# Editing a minibinder against a tetratricopeptide repeat protein

The target is a tetratricopeptide repeat group 5 domain-containing protein from Actinomycetes.

Target sequence: MTDSWEAKIDDFWANADDSDPDKVLRDIRALIAECPEQDGRAYFELASAHDFLANEAQAVALYREALQLGLDAEREPQAKIQLASTLRNLGQSGEAIEILEQLESDETTGSAAQAFLALALFDSGRKSTALKVALRALAPTLPLYRRSVLGYADELPAD

Starting binder: MSEEERERIIEELARVAREAIRELARGHGQHRELRQRIAELLRELVEAIRSGDDAAARELAEELARALRRVGEFFVRRLEEIIERLRA

A model of the two together, with the target as the first chain:
């Protein structure tokens, strides 16, 4: 383990038990007090702990704070995807769509942004657009039929 | 291999295990025993690598691959790429 605080966060996630939510929150809050950095990483971990416990409204607020304070290149797309997914769970699909439309595929998260975008579009009633997004994310993974799938996706009706 | 290269490989292994543990925590179900097993295997593998115990490192990497397969093949592929560099 290369960073003492990061190693403690890793141990926390290895052992977190959602059947004991008070302990989860006590443990993560103690670790946050020890965070050596001033960026948003402590807020990101706290948001993720609330998300783990299904405390979606709390998680949303904390993800926003984490992003406002600034996150490294690996955490930032994860925070945005997790924020959007949590907003969707709260029925706020419009904001989830806005966040996810701005995200691109990357090595860490792959096409997760597009997958969650399709889910948010589906919840908002834009089912044809949702399918189009999902098929466009899927097509590059196909060794054959890539062009056919993209072509048929383009032919789907407008919502 | 240099001490710097060994520690970089260890850091990359820790990153793969961390990502797998977090992926399990995002899903339905608790998966706590699997998360704990992955963390334990990583600690043992790191110790074997630092001590130069190649036989133990090989066995532990295979056990970690089996645990990671229960999370997803993506994690197994990343582990195997890192382990190949350890042998180089």
């Amino acid at each position: 383990m290369t960073d003492s605080w990061e190693a403690k966060i890793d141990d926390f996630w290895a052992n977190a038990d959602d059947s004991d939510p008070d302990k989860v929150l006590r443990d993560i809050r103690a670790l946050i007090a020890e965070c050596p950095e001033q960026d948003g990483r402590a807020y990101f971990e706290l948001a993720s702990a609330h998300d783990f416990l299904a405390n979606e409204a709390q998680a949303v607020a904390l993800y926003r704070e984490a992003l406002q304070l600034g996150l490294d290149a690996e955490r930032e797309p994860q925070a945005k995807i997790q924020l959007a997914s949590t907003l969707r769970n709260l029925g706020q699909s419009g904001e989830a769509i806005e966040i996810l439309e701005q995200l691109e595929s990357d090595e860490t998260t792959g096409s997760a942004a597009q997958a969650f975008l399709a889910l948010a579009l589906f919840d908002s009633g834009r089912k044809s657009t949702a399918l189009k997004v999902a098929l466009r994310a899927l097509a590059p993974t196909l060794p054959l039929y890539r062009r056919s799938v993209l072509g048929y996706a383009d032919e789907l009706p407008a919502d | 291999m240099s001490e710097e290269e060994r520690e970089r490989i260890i850091e990359e292994l820790a990153r793969v295990a961390r990502e797998a543990i977090r992926e399990l925590a995002r899903g339905h179900g608790q998966h706590r025993e699997l998360r704990q097993r992955i963390a334990e295997l990583l600690r043992e593998l790191v110790e074997a690598i630092r001590s130069g115990d190649d036989a133990a490192a090989r066995e532990l990497a295979e056990e970690l691959a089996r645990a990671l397969r229960r999370v997803g093949e993506f994690f197994v592929r990343r582990l195997e790429e890192i382990i190949e560099r350890l042998r180089a």

All structures and binding outcomes here are computed, not measured.

## The binder's first two helices

Does editing the binder with Ile21Tyr and Arg43His improve binding?

Prediction: No, binding becomes far worse, with no reliable pose. In the parent (the best design so far), Ile21 rests on target Trp13 and Ala14, and Arg43 forms a salt bridge with target Asp11. Crowding by tyrosine or loss of that bridge could be responsible.

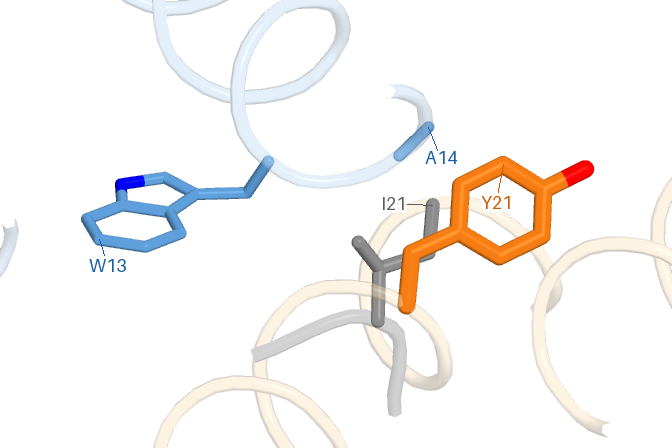
Ile21Tyr beside target Trp13 and Ala14, with the old side chain gray, the new one orange and target residues blue. These views use one predicted model apiece and draw its polar contacts as dashes; the discussion ignores those that don't recur across predictions.

If Arg15Asn and Arg35Ile were made, would binding suffer?

Prediction: Yes, severely, and the pose becomes uncertain. The parent's Arg15 pairs with target Glu74, while its Arg35 lies against target Ala14 and hydrogen-bonds to the backbone of Trp13 and Ala16. Asparagine lacks the charge and isoleucine the side-chain donors, so either may contribute.

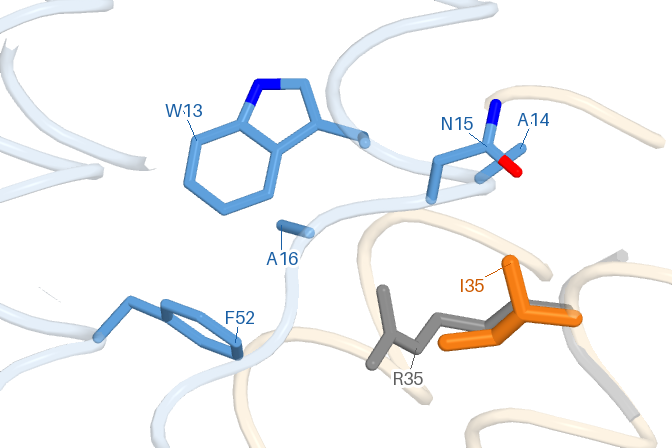
Arg35Ile, overlaid on the parent's pose, near target Trp13, Ala14 and Ala16.

How does the Ala39Lys mutant fare against the parent?

Prediction: Far worse, with no dependable placement. Binder Ala39, on helix 2, only grazes target Ala14, and a long side chain may not fit there.

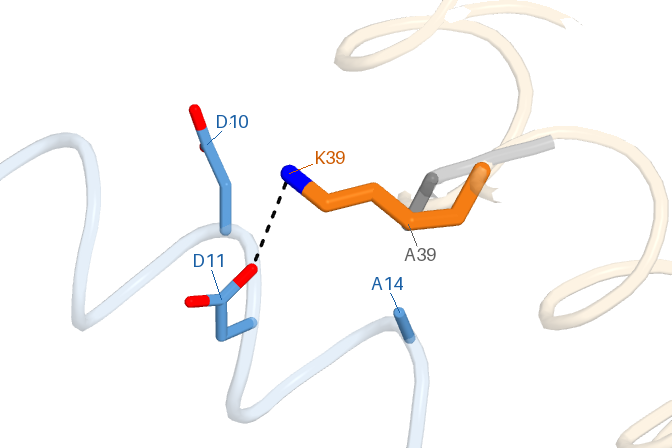
Ala39Lys near target Asp10, Asp11 and Ala14.

Is Ala39Glu a tighter or a looser binder than the parent?

Prediction: Much looser, again without a trustworthy pose. Both charges fail at this position, suggesting that the space beside target Ala14 suits a small, uncharged residue.

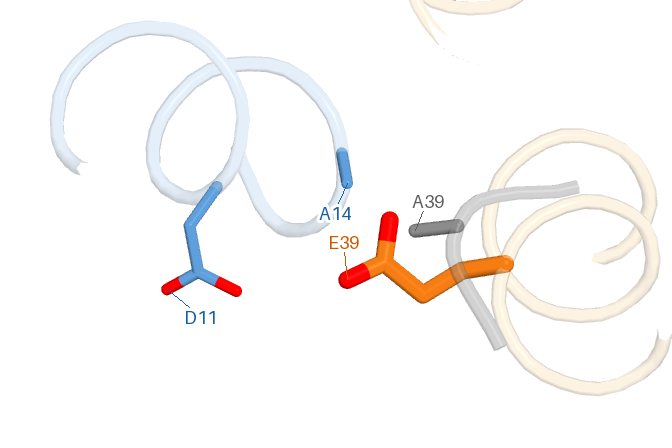
Ala39Glu near target Asp11 and Ala14.

Does Arg32Asn improve binding?

Prediction: No, it is roughly neutral, so the parent stays. On helix 2, Arg32 touches target Asn15 and Asp17 and forms a salt bridge with the latter. Asparagine keeps only Asp17, with a hydrogen bond that may compensate. Binder Arg35 also gains contact with target Phe52, while binder Gln36 loses its hydrogen bond to target Asn15.

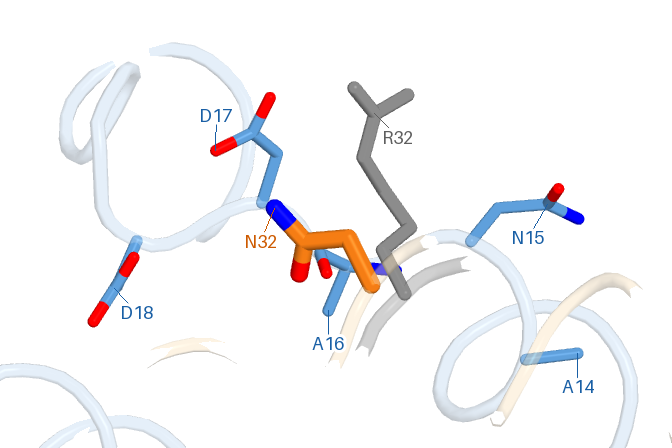
Arg32Asn near target Asn15 and Asp17.

Would binding suffer with Ala25Arg and Arg50Lys?

Prediction: Yes, greatly, leaving no convincing pose. The parent's Ala25, on helix 1, sits against target Trp13 and Phe52, whereas its Arg50 makes no lasting contact. Forcing a charge into that aromatic patch is the likelier cause, though neither edit is tested alone.

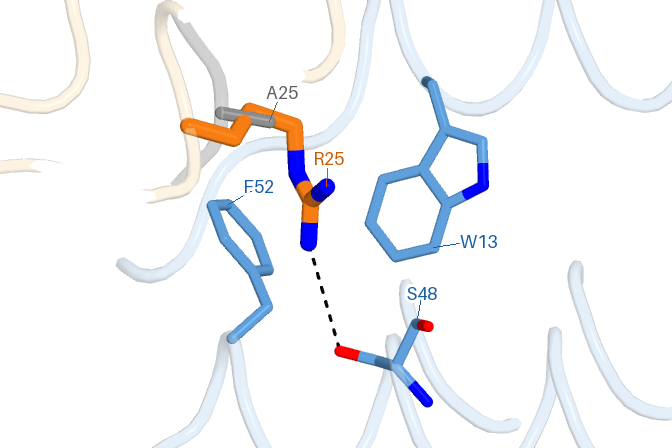
Ala25Arg near target Trp13, Ser48 and Phe52.

How does Arg22Phe compare with the parent?

Prediction: It fares far worse, and its placement is unreliable. Binder Arg22 lies along target Trp13 and pairs with target Glu45. A ring could pack on tryptophan but cannot balance the acid, which may explain the loss.

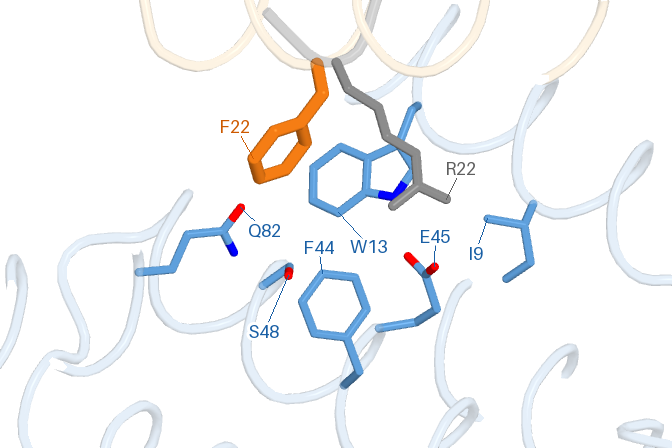
Arg22Phe near target Trp13, Phe44 and Glu45.

Do Ile21Val and Arg35Leu make a tighter or a looser binder?

Prediction: Much looser, with the pose in doubt. Valine offers less surface to target Trp13 and Ala14, and leucine cannot make Arg35's hydrogen bonds to the target backbone. Either loss could matter.

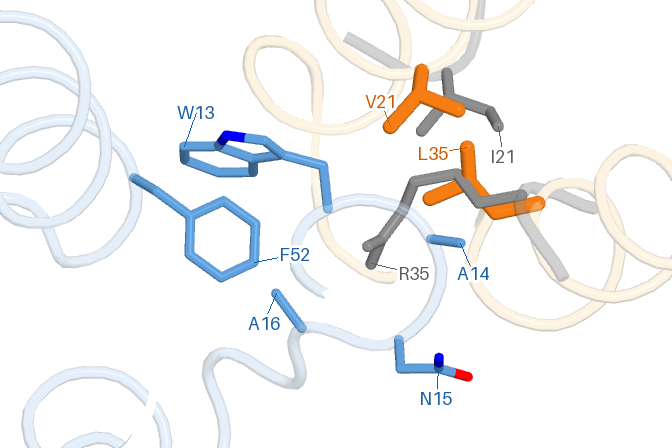
Ile21Val and Arg35Leu, overlaid on the parent's pose, near target Trp13, Ala14 and Ala16.

Does combining Arg18Tyr with Arg35Leu improve binding?

Prediction: No, binding is far worse and no clear pose emerges. The edits remove binder Arg18's salt bridge to target Asp10 along with Arg35's backbone bonds. Every mutant lacking Arg35 has done badly, but each carries a second edit, so its importance remains an inference.

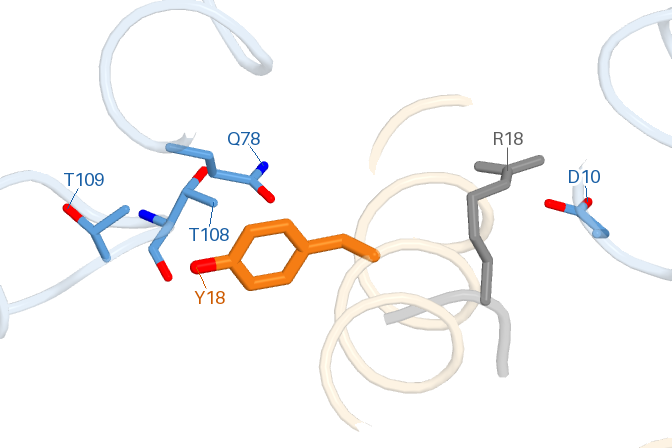
Arg18Tyr, overlaid on the parent's pose, near target Asp10 and Gln78.

If Arg32Met were made, would binding suffer?

Prediction: Yes, it would. Methionine still touches target Asp17 but gives up the salt bridge and the contact with target Asn15. Unlike asparagine, it adds no hydrogen bond, so the losses probably go uncompensated.

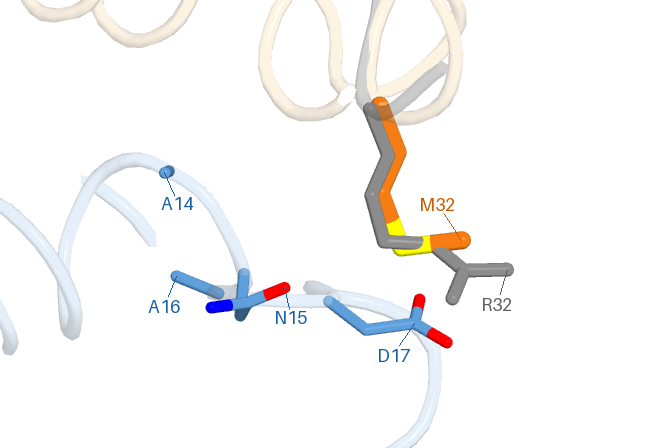
Arg32Met near target Asn15 and Asp17.

## The connecting loop and its flanking helices

How does Arg26Phe fare against the parent?

Prediction: It fares better and becomes the parent. In the binder's loop, Arg26 hydrogen-bonds to target Gln82, whereas phenylalanine packs against it. Binder Arg35 also reaches target Phe52, and binder Glu19 no longer sits close to the like charge of target Glu74. Better packing and less repulsion plausibly outweigh the lost bond.

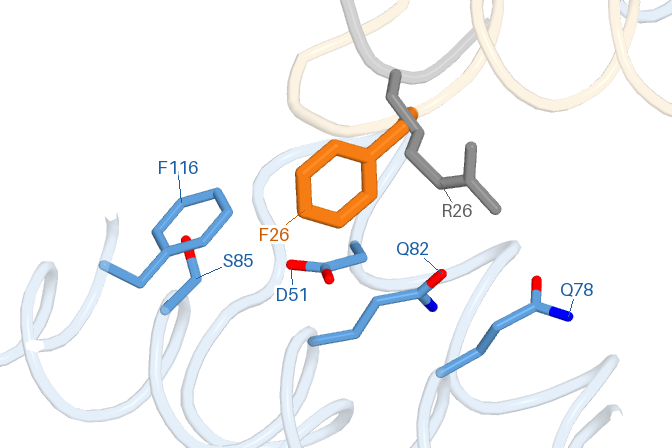
Arg26Phe near target Asp51, Gln78 and Gln82.

Is the mutant with Ala25Leu and Arg32Leu tighter or looser?

Prediction: Tighter, and both edits carry forward. Leu25 meets target Trp13 and Phe52 as alanine did, but with more nonpolar surface, so arginine's trouble here was probably not size alone. Leu32 lacks the salt bridge to target Asp17 but packs on both it and Asn15. Neither edit can claim sole credit.

Nearby, binder Phe26 shifts from target Gln82 to Asp51 and Phe52, and binder Gln30 gains a hydrogen bond to target Asp17. The binder's Arg22 and Arg35 lose contact with target Trp13 and Phe52, respectively.

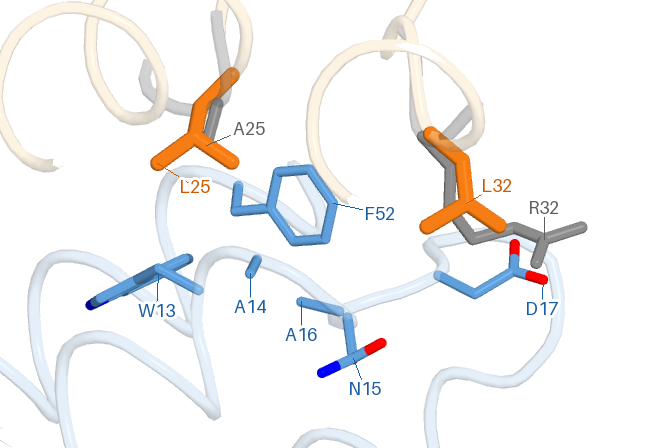
Ala25Leu and Arg32Leu near target Trp13, Asn15, Asp17 and Phe52.

Do Arg18His and Arg22Leu improve binding?

Prediction: No, they make it far worse. His18 keeps only a hydrogen bond and packing with target Asp10, while Leu22 abandons target Glu45 and just brushes Gln78. Binder Phe26 also slips back from target Asp51 and Phe52 to Gln82. Losing two salt bridges on helix 1 is the likely cost.

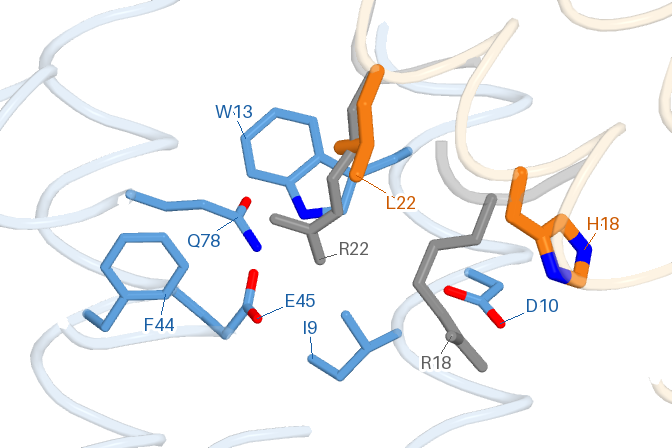
Arg18His and Arg22Leu near target Asp10, Glu45 and Gln78.

Would binding suffer with Phe26Tyr and Gln30Leu?

Prediction: Yes, severely. Tyr26 hydrogen-bonds to target Gln82 instead of packing on Asp51 and Phe52. The loop's Gln30 hydrogen-bonds to target Asp17 and Asp18 and touches Phe52, but leucine holds none of these contacts. The hydroxyl may draw the ring out of place, though the two effects cannot be separated.

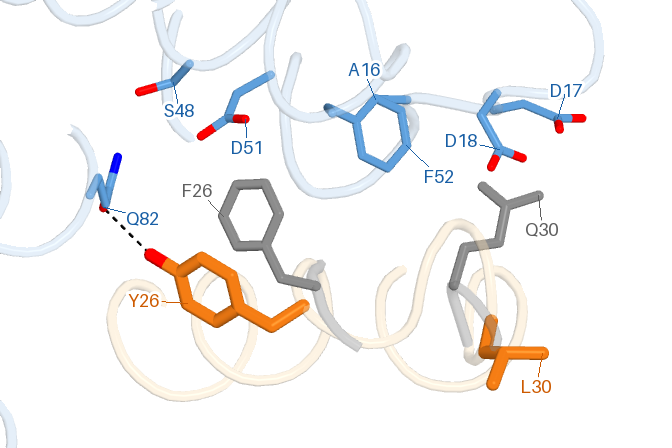
Phe26Tyr and Gln30Leu near target Asp17, Asp18, Phe52 and Gln82.

## Polar contacts around the aromatic patch

How does the mutant with Arg18Met and Gln36Leu compare?

Prediction: It fares far worse, with no credible pose. The parent's Arg18 pairs with target Asp10, and its Gln36 hydrogen-bonds to target Asn15. Neither nonpolar replacement can do the same. Since Arg32Asn lost the Gln36 bond without apparent harm, Arg18 is the stronger suspect.

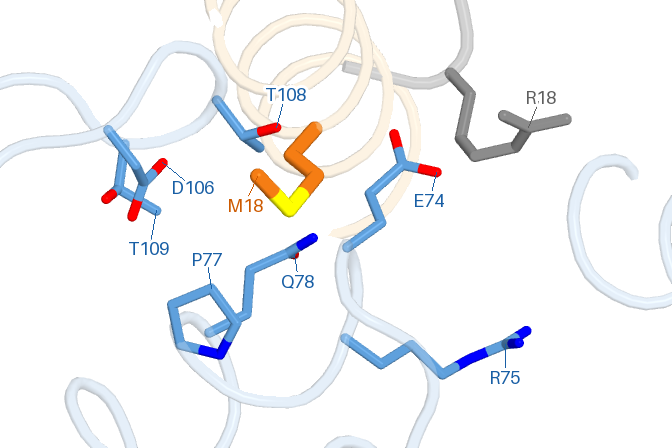
Arg18Met, overlaid on the parent's pose, near target Glu74, Gln78 and Thr108.

Do Glu19Leu and Gln30Asn give a tighter or a looser binder?

Prediction: Tighter, and this mutant becomes the parent. On helix 1, Glu19 scarcely reaches target Thr108, whereas leucine packs against it, and binder Arg15 gains a hydrogen bond to the same threonine. Removing an acid near an acidic surface may help too. Asn30 loses glutamine's target contacts, so those appear dispensable here. The contacts point to Leu19, but no mutant isolates it.

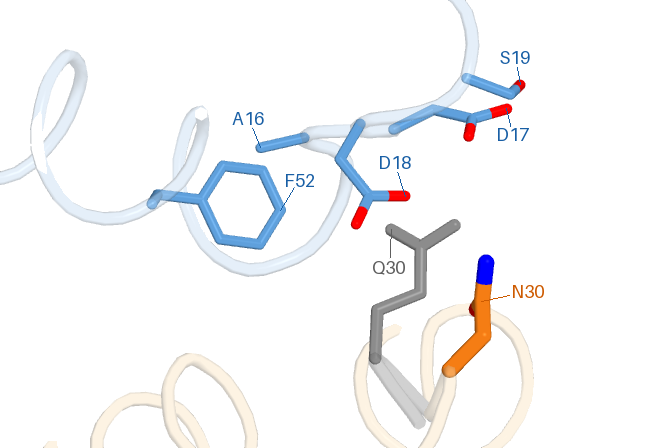
Gln30Asn near target Asp17, Asp18 and Phe52.

Does Arg22Leu alone improve binding?

Prediction: No, it makes binding worse. Leucine packs on target Gln78 and avoids arginine's closeness to the positive target Arg75, but forfeits the Glu45 salt bridge. Binder Arg35 gains a bond to the target's Ala14 backbone, and binder Arg43 pairs with target Asp11, yet these do not make up the difference. As with phenylalanine, the missing charge seems to matter.

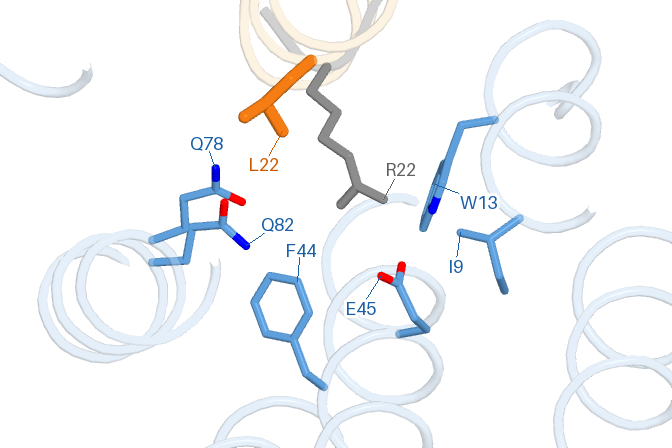
Arg22Leu near target Trp13, Glu45 and Gln78.

## What the target wants from a binder

The best design carries Glu19Leu, Ala25Leu, Arg26Phe, Gln30Asn and Arg32Leu. It is predicted to bind far better than the starting binder, with a confidently modelled interface.

Final binder: MSEEERERIIEELARVARLAIRELLFGHGNHLELRQRIAELLRELVEAIRSGDDAAARELAEELARALRRVGEFFVRRLEEIIERLRA

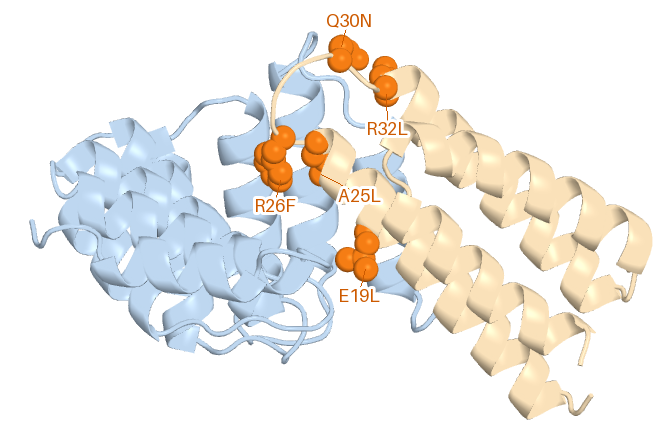
The final complex, with the target pale blue, the binder pale orange and side chains that differ from the start as orange spheres.

The predictions favor a nonpolar center, with binder Ile21, Leu25 and Phe26 covering target Trp13, Ala14 and Phe52. Leucines also suit binder position 19, against target Thr108, and position 32, against target Asn15 and Asp17, although each arrived with another edit.

Around that center, they favor arginines facing acids: binder Arg15, Arg18, Arg22 and Arg78 pair with target Glu74, Asp10, Glu45 and Glu107, respectively. Of these, only Arg22 is tested alone, and Arg78 is never edited. On helix 2, binder Arg35 bonds to the target backbone and Gln36 to target Asn15.

The predictions argue against long charged residues at binder position 39, nonpolar ones at 22 and methionine at 32. Less certainly, from paired edits, they discourage a charge at 25, tyrosine at 26, and replacing Arg18, Ile21 or Arg35.